Interviewer: The target is Incilarin A from Haliotis: MKYIVLIEIYIVYLSRAQVFGDCLDEWTSYAGSCYALVDAPETWAGAAEICERFGGYLVEITSSDENDFVKRFVKARGNANVWTGGSDLLSAGHWRWLYSRDIITYFEWASGEPEMVSTDRCIQLWSEKAFSWDDTPCDDENAFVCETGTDGPDIVG

The starting design is a 67-residue minibinder: MTINEHGRYVYKARQMAKKQLKKRGMSTKNRKLVDHLVRTAAKHLVEGADDATVTDIVNAAIDEYLQ

Modelled complex:
């Protein structure tokens, strides 16, 4: 089928871009990862699913340098609040990244955050607080950032 | 299809699903039901179905849930 060949070519193109550090159109390169802002609002779980469909995950911010980049990246593209991949869904008050499953150790909480509330909480970049971090109900609808890290050339066998 | 184009379809699907649930007086907080409706609606929107067709599909899925 003609479309099967085109799909295979597209998949190869994606893999080569990741291996050589090139990002697809609409994605921005930083420090070996590719980032995309999706401005259509979604719940945290819905946003995660969209990122996964495109081979990525909700952004995982693990250093002050990455945080500074992500804040500049989102601020340049609008004023909406933005989901990250962080939540305390597995254990209230204990923050983990969804994709890596790592315990979060770097934070930039806005003053007075996180709020100690027992509802499901997810980490957003809070536009009114210069995109510092805030915990908010995971069912809220936000814009979001997807990240496609590389696992090396094995992503597309 | 770009990630933003897909995100717009999913957003539209979510609004359509919520609208039909609200018309029936049903909660929009049932994550399992709502996510099922959104995935179903988004798939058909991406495939080019018109809004009336997608609305019928959403309502059929709600009817099945209520059985």
């Amino acid at each position: 089928m003609k479309y099967i060949v085109l799909i295979e070519i597209y998949i190869v193109y994606l893999s080569r871009a990741q291996v050589f550090g090139d990002c697809l159109d609409e994605w921005t390169s930083y420090a070996g990862s590719c980032y995309a802002l999706v401005d259509a609002p979604e719940t945290w779980a819905g946003a995660a699913e969209i990122c996964e469909r495109f081979g990525g995950y909700l952004v995982e911010i693990t250093s002050s340098d990455e945080n500074d980049f992500v804040k500049r990246f989102v601020k340049a593209r609008g004023n909406a609040n933005v989901w990250t991949g962080g939540s305390d869904l597995l254990s209230a008050g204990h923050w983990r990244w969804l994709y890596s499953r790592d315990i979060i150790t770097y934070f930039e909480w806005a003053s007075g955050e996180p709020e100690m509330v027992s509802t499901d909480r997810c980490i957003q970049l809070w536009s009114e607080k210069a995109f510092s971090w805030d915990d908010t109900p995971c069912d809220d609808e936000n814009a979001f950032v997807c990240e496609t890290g590389t696992d090396g050339p094995d992503i597309v066998g | 299809m770009t990630i933003n184009e897909h995100g717009r379809y999913v957003y539209k699907a979510r609004q359509m699903a919520k609208k039909q649930l609200k018309k029936r007086g049903m909660s929009t907080k049932n994550r399992k039901l709502v996510d099922h409706l959104v995935r179903t609606a988004a798939k058909h929107l991406v495939e080019g179905a018109d809004d009336a067709t997608v609305t019928d599909i959403v309502n059929a899925a709600i009817d099945e849930y209520l059985q």

How does it sit?

Designer: Its first helix lies across a hydrophobic patch that includes the target's Val38, Ile50 and Phe54. Basic side chains farther along the binder pair with acidic target residues. Every structure and binding effect described here is a computed prediction, not a measurement.

Interviewer: The first trial changes the binder's asparagine 4 to tyrosine, in the first helix. What happens?

Designer: Predicted affinity falls. Asn4 hydrogen-bonds to the target's Glu26 and the backbone of Leu37 and Asp39. Tyrosine adds packing and bonds to the Glu26 backbone, but loses the Leu37 and Asp39 bonds, which probably suit a small amide. The binder's Thr2 also loses its bond to Glu26, and its Arg31 a salt bridge to Asp120.

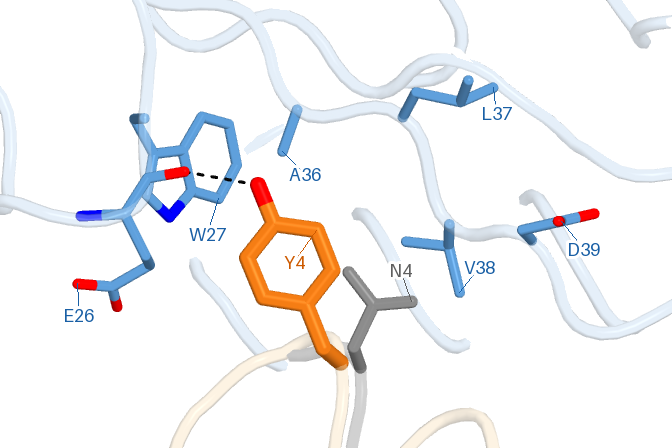
Asparagine 4 to tyrosine, with the old side chain gray, the new one orange and target residues, including Glu26, Leu37 and Asp39, blue. These views use one predicted model apiece and draw its polar contacts as dashes; only those that persist from model to model count as bonds in the text.

Interviewer: And histidine 6 to phenylalanine, in the same helix?

Designer: The predicted effect is positive, and this becomes the working design. Both rings rest against the target's Ile50, Arg53 and Phe54. With the partners unchanged, the likely explanation is that a nonpolar ring better suits this largely oily surface.

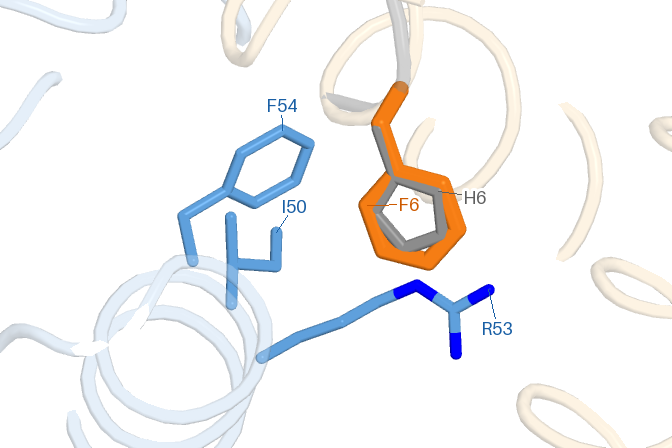
Histidine 6 to phenylalanine, beside the target's Ile50, Arg53 and Phe54.

Interviewer: What about arginine 39 to valine, in the second helix?

Designer: It underperforms the working design in silico. Arginine lies against the target's Glu49 and forms a salt bridge with it. Valine, short and uncharged, keeps no lasting contact.

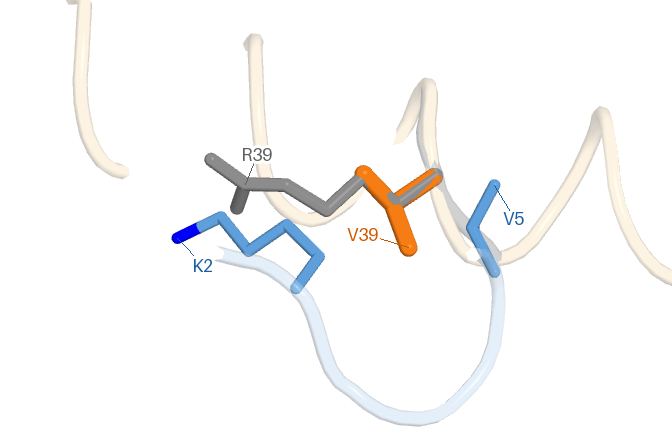
Arginine 39 to valine, with the old binder overlaid on the new pose and the target's Lys2 and Val5 drawn.

Interviewer: How does methionine 1 to phenylalanine fare, at the binder's tip?

Designer: It is inferior by the score. Either side chain only grazes the target's Phe54, so the contacts don't explain the loss.

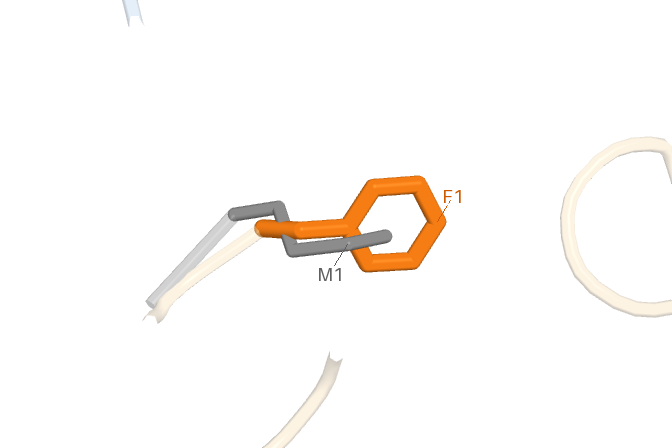
Methionine 1 to phenylalanine, with no target residue near enough to draw.

Interviewer: Back in the first helix, what does valine 10 to lysine do?

Designer: That change is expected to hurt. Lysine keeps valine's contact with the target's Ile50, and adds packing against Glu42, a hydrogen bond to the Gly46 backbone and a salt bridge with Glu49. Perhaps stripping water from a charge beside Ile50 costs more than these return.

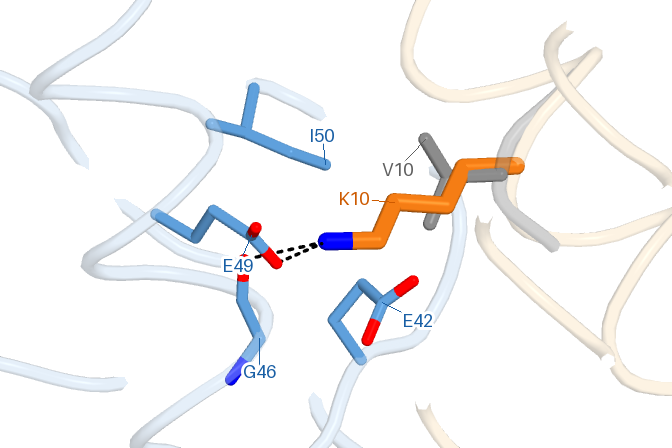
Valine 10 to lysine, among the target's Glu42, Gly46, Glu49 and Ile50.

Interviewer: Next door, tyrosine 11 to alanine?

Designer: Predicted affinity is about unchanged, and the working design keeps tyrosine. The ring leans on the target's Pro41, whereas alanine just brushes Ala40, Pro41 and Glu42. The ring seems to contribute little.

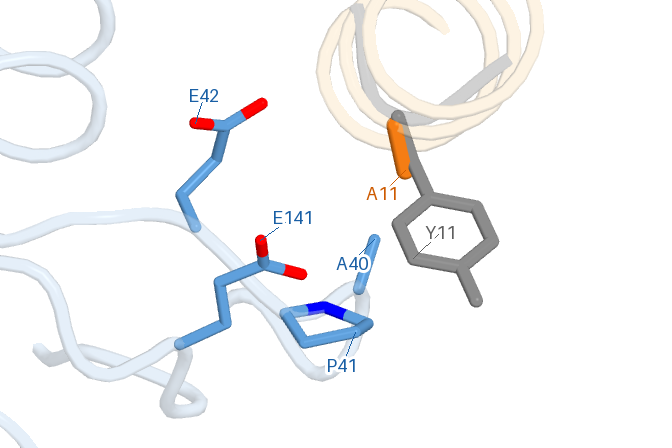
Tyrosine 11 to alanine, near the target's Ala40, Pro41 and Glu42.

Interviewer: What comes of isoleucine 3 to tyrosine, near the start of that helix?

Designer: Predicted affinity falls sharply. Ile3 nestles among the target's Trp27, Val38, Ile50, Phe54 and Cys146, while the tyrosine variant cannot be placed reliably. A larger ring with a polar tip probably doesn't fit this hydrophobic pocket.

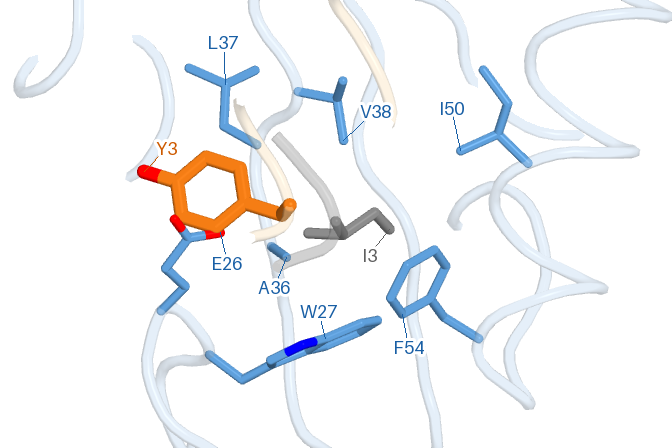
Isoleucine 3 to tyrosine, overlaid on the earlier pose near the target's Trp27, Val38, Ile50 and Phe54.

Interviewer: And tyrosine 11 to valine?

Designer: The predicted effect is strongly negative. Contact moves from the target's Pro41 to Ala40, and the binder's Val10 now touches Glu42. Since alanine is tolerated, losing the ring is an unlikely cause. Valine branches close to the backbone and may strain the helix or shift its seating.

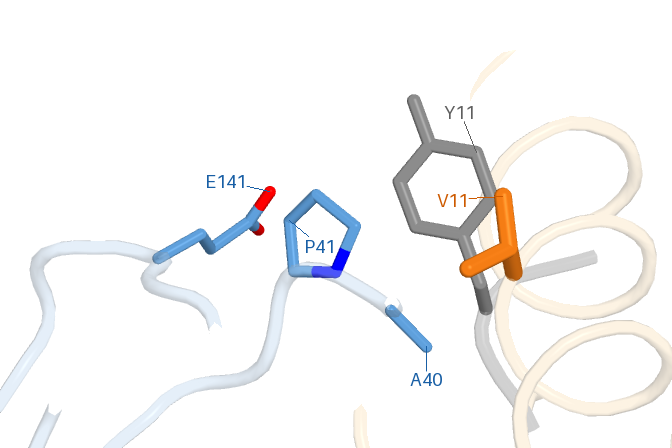
Tyrosine 11 to valine, beside the target's Ala40, Pro41 and Glu141.

Interviewer: One turn along, how about arginine 14 to asparagine?

Designer: It is far inferior by the score. Arginine packs against the target's Glu42 and pairs with its charge. Asparagine instead hydrogen-bonds to Glu141, apparently a poor substitute for the salt bridge.

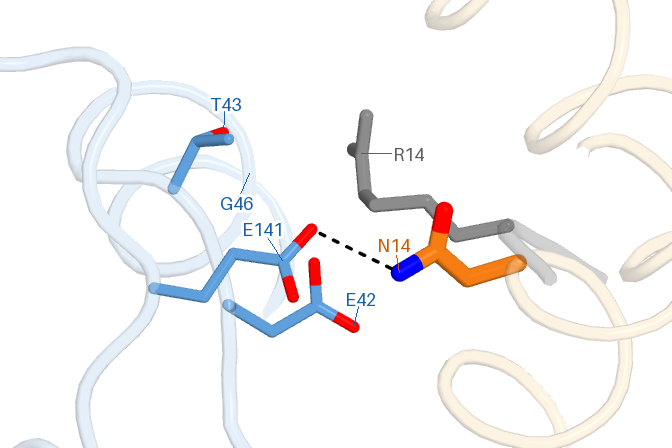
Arginine 14 to asparagine, with the target's Glu42, Thr43, Gly46 and Glu141.

Interviewer: What happens with isoleucine 3 to tryptophan?

Designer: It underperforms badly in silico. Isoleucine's snug pocket contacts give way to an uncertain binding arrangement. Both aromatics fare poorly here, which suggests that size and shape matter beyond hydrophobicity.

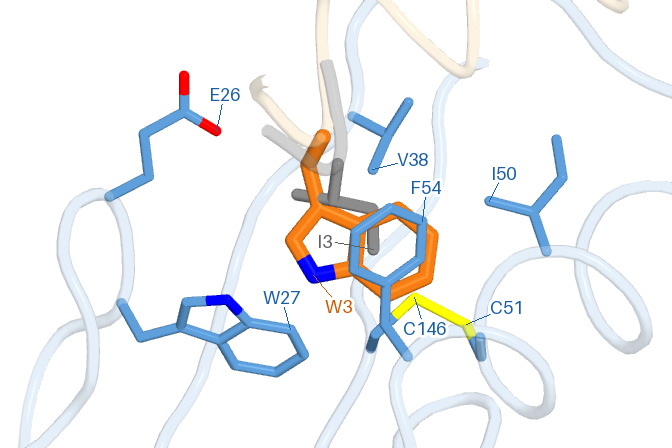
Isoleucine 3 to tryptophan, overlaid on the earlier pose near the target's Trp27, Val38, Ile50 and Phe54.

Interviewer: And glycine 7 to valine, within the first helix?

Designer: This is expected to hurt a great deal. Glycine skims the target's Val38, Ala40 and Ile50, and with valine no dependable pose emerges. The helix probably lies too close to leave room for a branched side chain.

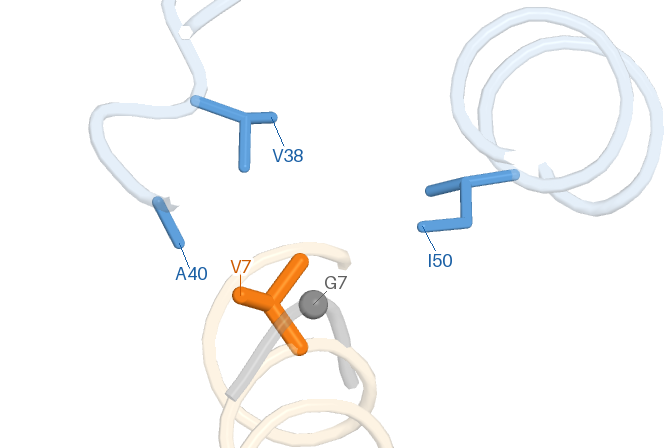
Glycine 7 to valine, facing the target's Val38, Ala40 and Ile50.

Interviewer: How does arginine 14 to leucine turn out?

Designer: Predicted affinity falls steeply. Leucine cannot form arginine's salt bridge to the target's Glu42, and the binder's placement becomes uncertain. Neither neutral replacement works, polar or oily, so the long, positive side chain seems important.

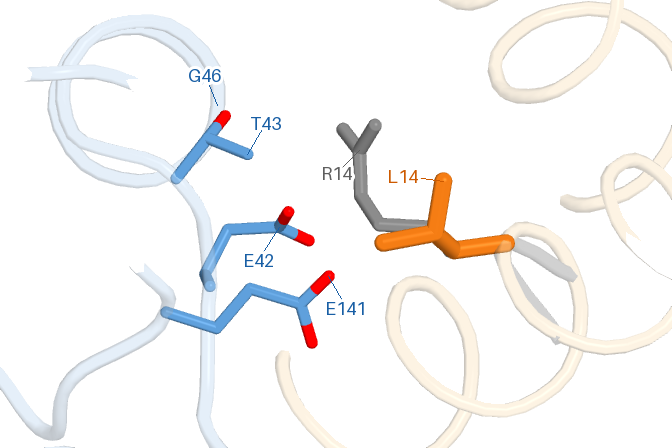
Arginine 14 to leucine, overlaid on the earlier pose near the target's Glu42 and Glu141.

Interviewer: In the binder's loop, what about arginine 31 to glycine?

Designer: It outperforms the working design in silico and replaces it. Arginine's salt bridges to the target's Asp120 and Asp139 disappear, and glycine makes no steady contact. However, the binder's Asn30 now rests on Thr43 and hydrogen-bonds to Glu141 and the Asp139 backbone. Glycine's flexibility may let the loop settle there.

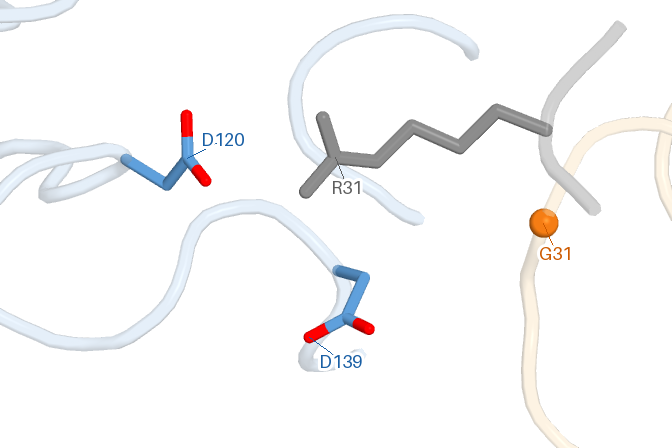
Arginine 31 to glycine, with the target's Asp120 and Asp139.

Interviewer: Beside it, asparagine 30 to histidine?

Designer: The predicted effect is negative. Histidine touches the target's Asp139, but loses both of asparagine's hydrogen bonds and the Thr43 contact. The ring probably cannot reproduce the amide's geometry.

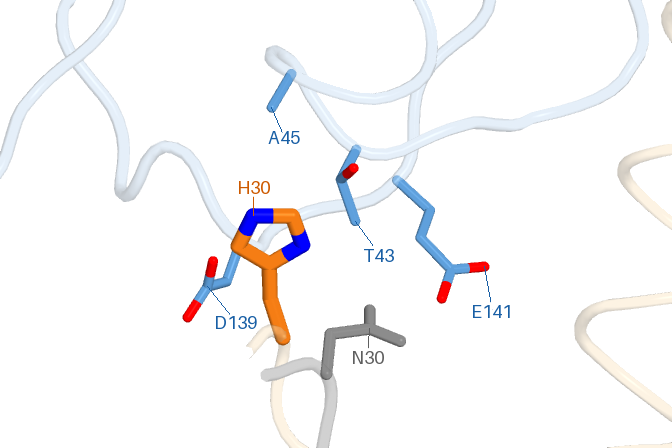
Asparagine 30 to histidine, near the target's Thr43, Asp139 and Glu141.

Interviewer: What does lysine 18 to leucine do, in the first helix?

Designer: It is inferior by the score. The salt bridge to the target's Glu141 goes, and leucine finds no stable partner. The binder's Asn30 loses its contacts too, so Lys18 may help hold that region in place.

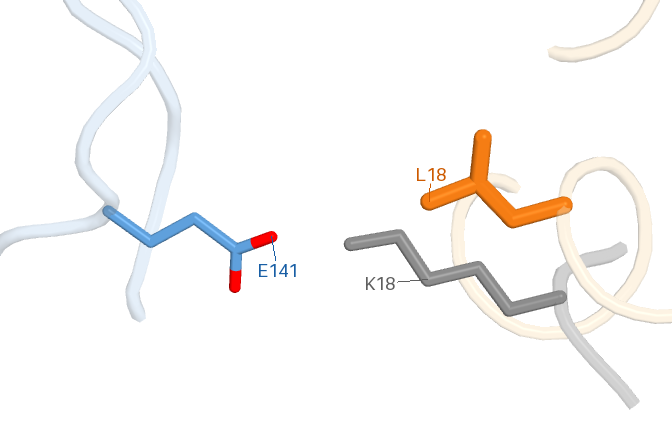
Lysine 18 to leucine, with the target's Glu141.

Interviewer: And asparagine 30 to arginine?

Designer: Predicted affinity falls a long way. Arginine hydrogen-bonds to the target's Thr43 and packs against it and Ala45, giving up the bonds to Asp139 and Glu141. Despite those nearby acids, a compact amide seems to fit better than a long positive side chain.

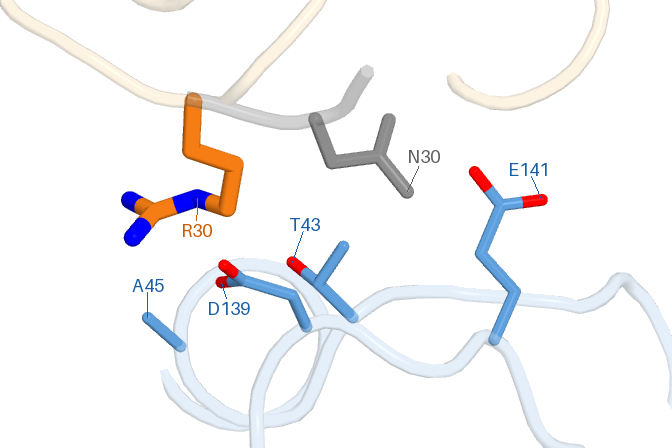
Asparagine 30 to arginine, among the target's Thr43, Ala45, Asp139 and Glu141.

Interviewer: Which design comes out best overall?

Designer: The one carrying histidine 6 to phenylalanine and arginine 31 to glycine. It is far superior to the start by the score, with a confidently predicted interface.

Its sequence is: MTINEFGRYVYKARQMAKKQLKKRGMSTKNGKLVDHLVRTAAKHLVEGADDATVTDIVNAAIDEYLQ

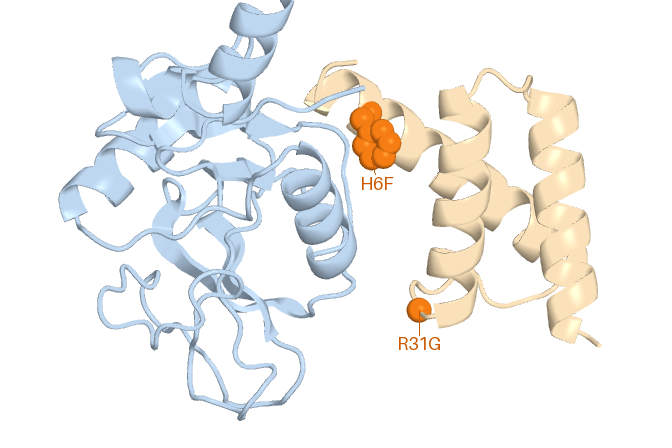
The final complex, with the target pale blue, the binder pale orange and the changed side chains as orange spheres.

Interviewer: So what does this target want from a binder?

Designer: The predictions favor a close-fitting nonpolar face on the binder's first helix: Ile3 in the pocket, Phe6 against the target's Ile50, Arg53 and Phe54, Val10 on Ile50, and Gly7 leaving clearance. They favor small amides at binder positions 4 and 30 for hydrogen bonds to the target backbone, with glycine at 31. The binder's Arg14, Lys18 and Arg39 supply positive partners for the target's Glu42, Glu141 and Glu49, respectively. Position 11 accepts tyrosine or alanine.

They disfavor aromatics at 1, 3 and 4, valine at 7 or 11, lysine at 10, bulkier residues at 30, and neutral replacements at 14, 18 and 39.